The target is a CAP domain-containing protein from Verrucomicrobiota, possibly a single domain of it: MRLWAITFLFLLAGFQASYAGSPRPPAGTGPAVVREMNLARQHPAIYAGYLTEMRGQFQGKNLVLPGRTVLRTHEGVAAVDDAIRFLRQTSPLAPLAFSEGMARAAADHVAEQAGGGFGHRGSGGRDPGERLNRHGIWSGRWGENISYDKSTAREIVIALIIDDGLRARKHRKNIFNPAFGVAGAAVGPHARYRTVCSIDFAGGYFEGTAASRSLLARN

The starting binder is this miniprotein: MTEEELEELFEEFRRQWDESLELYREAAREQGLSDEEFDELARLAFEEVQAAFDRKREEIRRR

The binder's two helices lie against the target's hydrophobic N-terminal segment, its strand residues I137 to S139 and F206, and its C-terminal L215 and L216, with a polar edge around target E130 and N133. All structures and binding outcomes here are computed from models of the complex, not measured. Each variant is made from the baseline, the best design up to that point, and substitutions always refer to the binder.

After A45D, how well does this binder bind? Probably less well than before. A45, in the second helix, rests against target F10, and with aspartate the model cannot place the binder reliably. A charge is presumably costly beside that nonpolar ring.

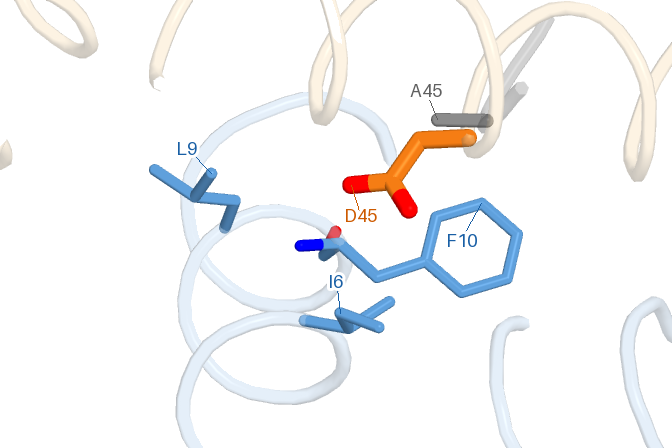
A45D is shown near target I6, L9 and F10, with the old side chain gray, the new one orange and target residues blue. Throughout, dashed lines are the polar contacts of just the one model drawn; a bond that most other predictions lack is treated as absent in the text.

Is the Y24R/L41A/E47R variant expected to keep, gain or lose binding? It is likely to keep it, and the baseline stays. R24 meets target A13 as tyrosine did, A41 retains target A5 and adds target M1 and L9, and position 47 has no steady partner either way. The contacts suggest a tolerant region.

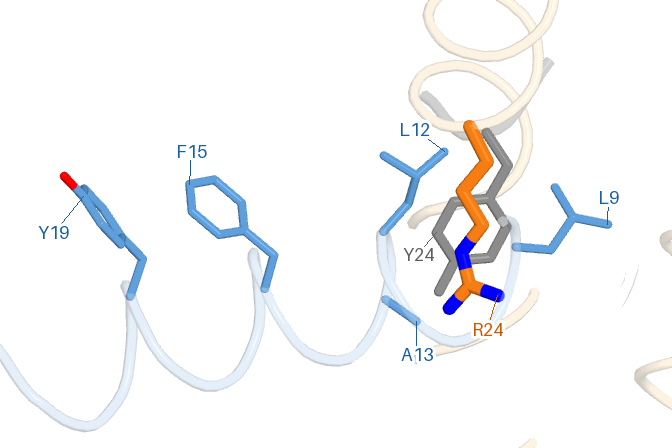
Y24R is shown with target L9, L12, A13, F15 and Y19.

What does F53Y do to the interaction with the target? It is predicted to loosen it. F53, in the second helix, packs against target I137, whereas the tyrosine variant has no dependable pose. The only addition is a hydroxyl, which may be hard to fit or satisfy on this hydrophobic patch.

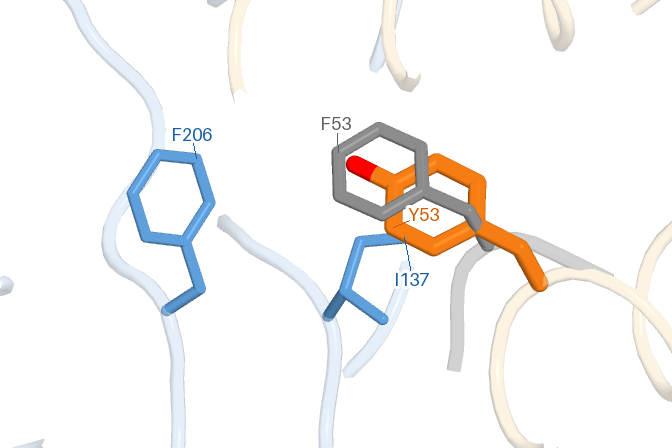
F53Y is shown beside target I137 and F206.

How would you describe the impact of E5M/F53Y on binding? Negative, most likely. E5, in the first helix, touches target L215 and forms a salt bridge with target R218, which methionine cannot do. The pose is again uncertain, but F53Y does that alone, so little can be said of E5M.

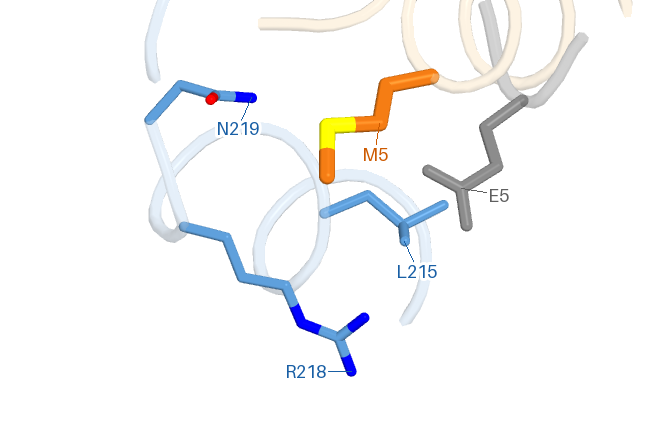
E5M is shown with target L215, R218 and N219.

How well does the binder bind after L33I/A45R/E48P? Probably less well, and no convincing complex emerges. The loop residue L33 has no steady partner in the baseline, while A45 meets target F10 and E48 meets target I6. Arginine brings bulk and charge to a nonpolar contact, and proline could disrupt the second helix, so either might be responsible.

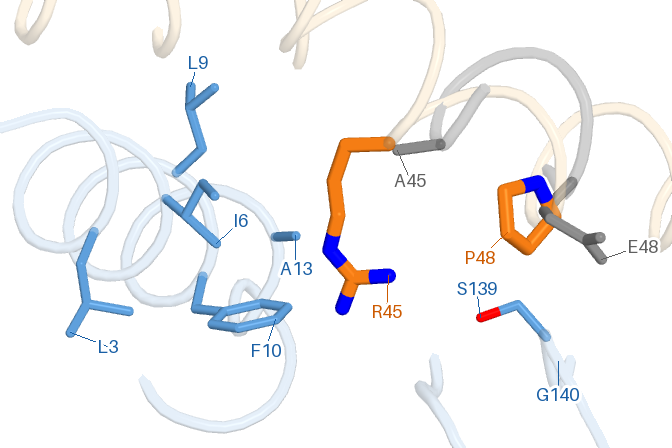
A45R and E48P are shown with target L3, I6, L9, F10, A13, S139 and G140.

Should A45G/F53V keep, gain or lose binding? It is likely to lose binding. Both substitutions shrink side chains that touch the target, at its F10 and I137 respectively, and the binder's placement becomes unclear. Glycine and valine also favor helices less, so packing and fold could both suffer.

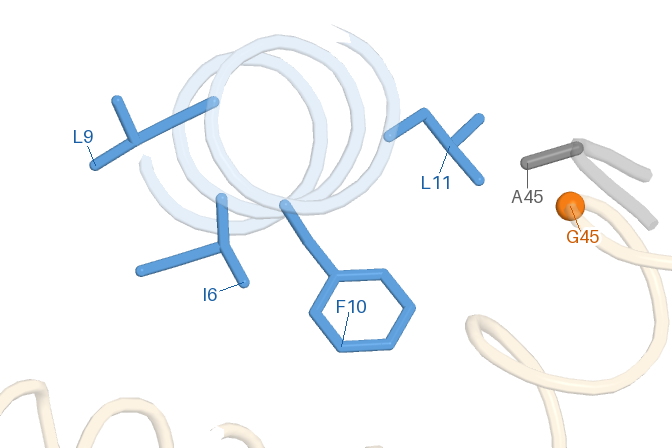
A45G is shown near target I6, L9, F10 and L11.

What happens to the interaction with L44Q/A52D? It is expected to loosen. In the baseline, L44 lies against target R2 and A52 against target S139, but the variant yields no trustworthy pose. Aspartate may crowd the target's strand, though the loss of leucine could matter too.

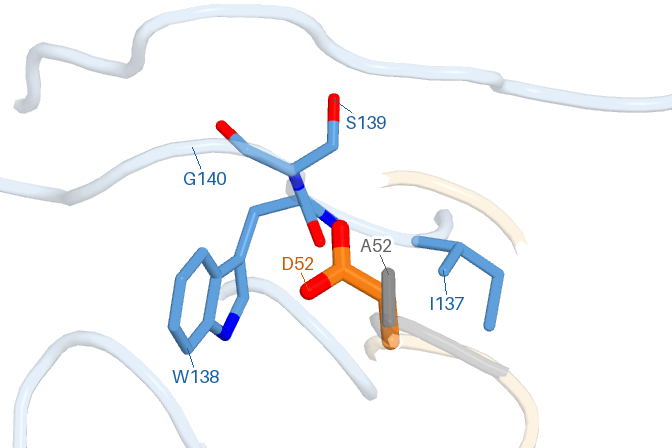
A52D, laid onto the earlier design's pose, is shown with target I137, W138, S139 and G140.

What impact does V49F have on binding? Strongly positive, most likely, and this becomes the baseline. V49, midway along the second helix, touches only target F10. Phenylalanine instead reaches target A13, S139, G204, Y205 and F206, apparently filling space that valine leaves open. The pose shifts: binder R55 gains a hydrogen bond to the backbone of target W138, while binder K56 and E59 lose theirs to target N133.

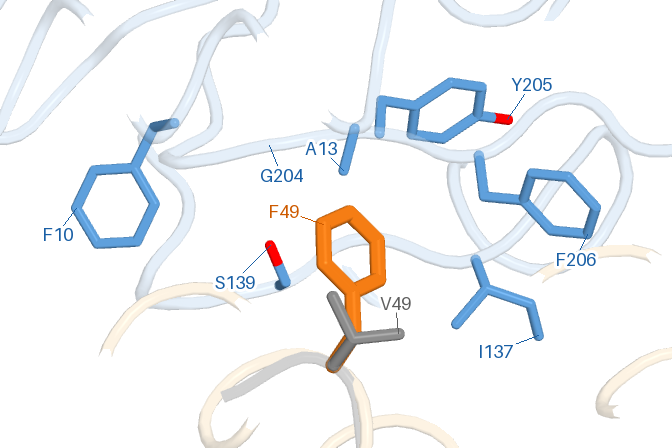
V49F is shown with target F10, A13, I137, S139, G204, Y205 and F206.

After Y24K/A52G, how well does this binder bind? Probably better than before, so both substitutions are carried forward. Y24, in the first helix, by now packs against target L11, L12 and Q16 and hydrogen-bonds to the backbone of the last, whereas K24 lies on target F10. Position 52 leaves target S139 and only grazes target I137 and W138. The pose moves again, and binder K56 bonds to the backbones of target N133 and L216. Glycine may allow a closer approach, but neither substitution is tested alone.

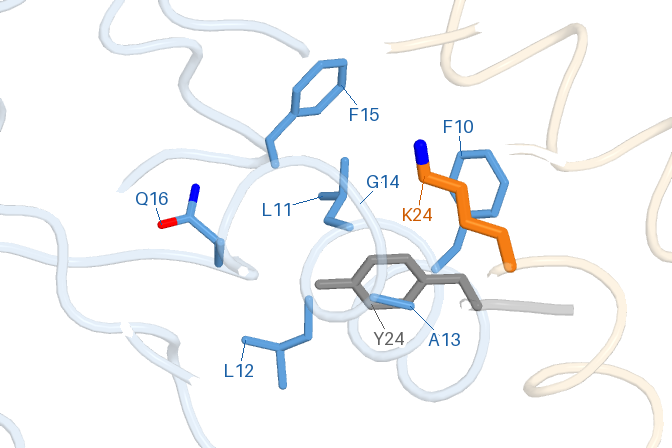
Y24K is shown with target residues F10 through Q16.

Is F13R/F53L/K56L expected to keep, gain or lose binding? It is likely to lose a great deal, with no credible pose remaining. Binder F13 packs against target F15 and F206, and binder F53 against target I137 and F206. The variant puts a charge into this hydrophobic cluster, removes both rings and gives up the hydrogen bonds of K56. Any of these could contribute.

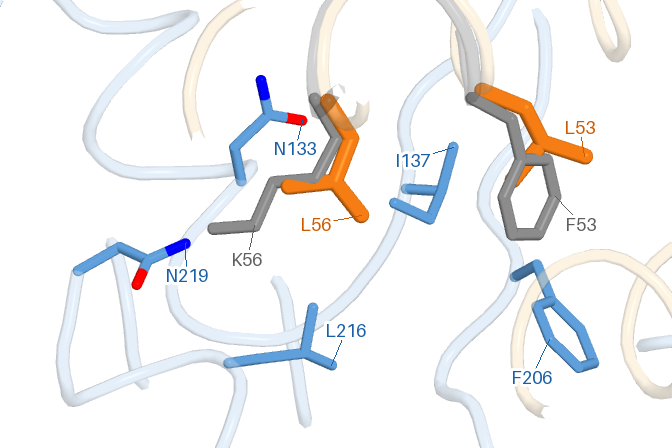
K56L and F53L, laid onto the earlier design's pose, are shown with target N133, I137, F206, L216 and N219.

What does W17Y do to the interaction? It is predicted to loosen it. W17, in the first helix, packs against target F15, while tyrosine makes no lasting contact, and binder L9 also loses target S212. The larger indole ring seems necessary to span the gap.

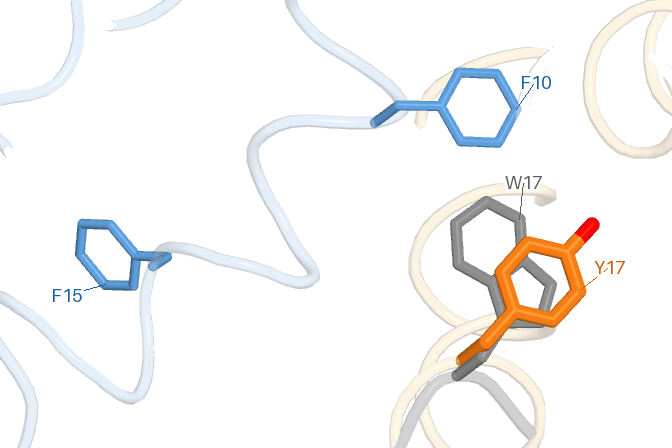
W17Y is shown with target F10 and F15.

How would you describe the impact of Q31A? Negligible, most likely, so the baseline is unchanged. Q31, at the end of the first helix, has no steady partner here, and alanine merely brushes target L3 and T7. Binder R63 loses a hydrogen bond to the backbone of target R218, at no evident cost.

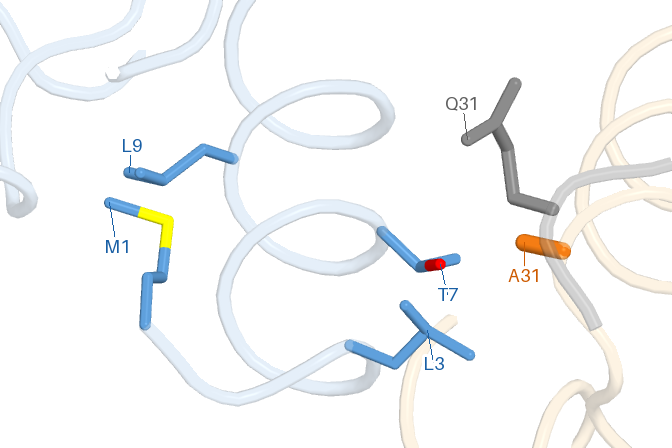
Q31A is shown with target M1, L3, T7 and L9.

How well does the binder bind after G52Y/R63S? Probably far less well, and its position cannot be established. G52 sits by target I137 and W138, where a tyrosine might collide with the strand. The terminal R63 hydrogen-bonds to target N219 and the backbone of target R218, which serine may be too short to reach. The two effects cannot be separated.

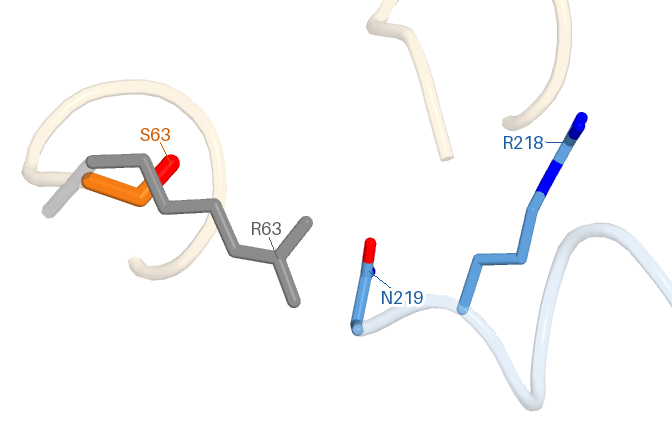
R63S, laid onto the earlier design's pose, is shown with target R218 and N219.

Will Q16A/K24L/K56A keep, gain or lose binding? It is likely to lose binding. Position 16 trades target F15 and F206 for target Y19, and position 24 moves from target F10 to target L11, G14 and F15. A56 only skims target N133 and I137 and lacks lysine's hydrogen bonds, while binder R55 loses its bond to target W138. The new packing apparently fails to offset these losses.

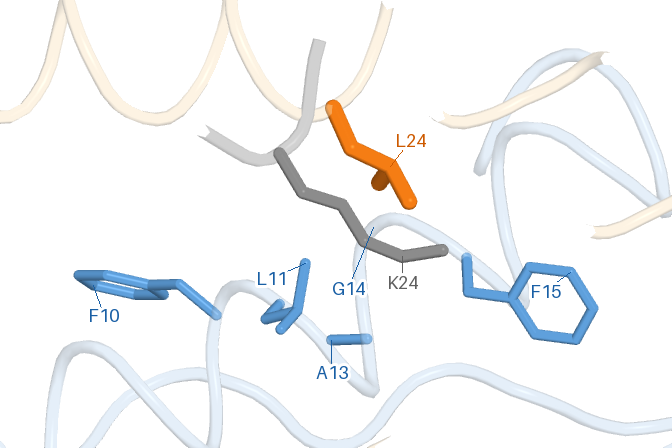
K24L is shown with target F10, L11, A13, G14 and F15.

What does R14K/E19A/L23A do to the interaction? It is predicted to tighten it, giving a new baseline. Positions 14 and 19 have no steady contacts before or after, and position 23 loses a faint one with target A13. Elsewhere, binder L44 meets target F8 and binder R62 forms a salt bridge with target E130, although binder E59 also nears that negative charge. The local contacts do not explain the gain; alanine may help by stabilizing the first helix.

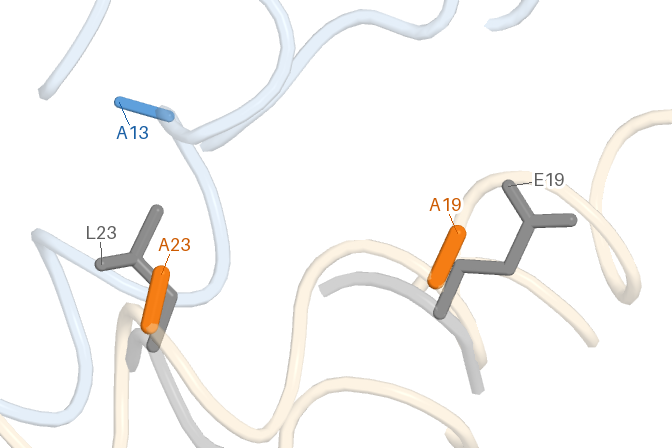
L23A and E19A are shown with target A13.

What is the impact of Q31N/F53M on binding? Strongly negative, most likely, with no reliable pose. Q31 now touches target L3, and F53 packs against target I137 and F206. Flexible methionine may be a poor stand-in for the flat ring, consistent with the other replacements at 53, though asparagine's share is unknown.

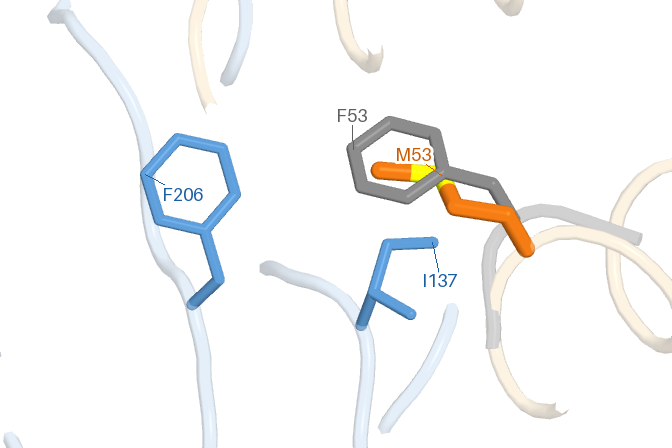
F53M is shown with target I137 and F206.

The best design overall carries R14K/E19A/L23A/Y24K/V49F/A52G and is predicted to bind far better than the start: MTEEELEELFEEFKRQWDASLEAKREAAREQGLSDEEFDELARLAFEEFQAGFDRKREEIRRR

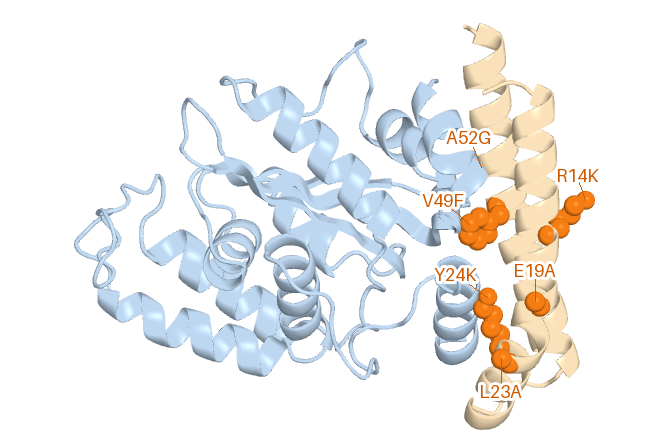
The final complex is shown with the target pale blue, the binder pale orange and the side chains that differ from the start as orange spheres.

The predictions favor an aromatic core: binder F13, F49 and F53 gathered around target F206, with binder W17 against target L11 and F15. Single substitutions support phenylalanine over valine at 49, phenylalanine over tyrosine at 53 and tryptophan over tyrosine at 17. On evidence mostly from combined substitutions, they also favor alanine at 45, against target F8, L11 and L12, and a very small residue at 52. At the polar edge, long side chains suit the models, with binder R55 and K56 bonding to the target's backbone and binder R62 pairing with target E130. The changes to avoid are charge at 45, bulk or charge at 52, and any of the tested replacements for W17 or F53.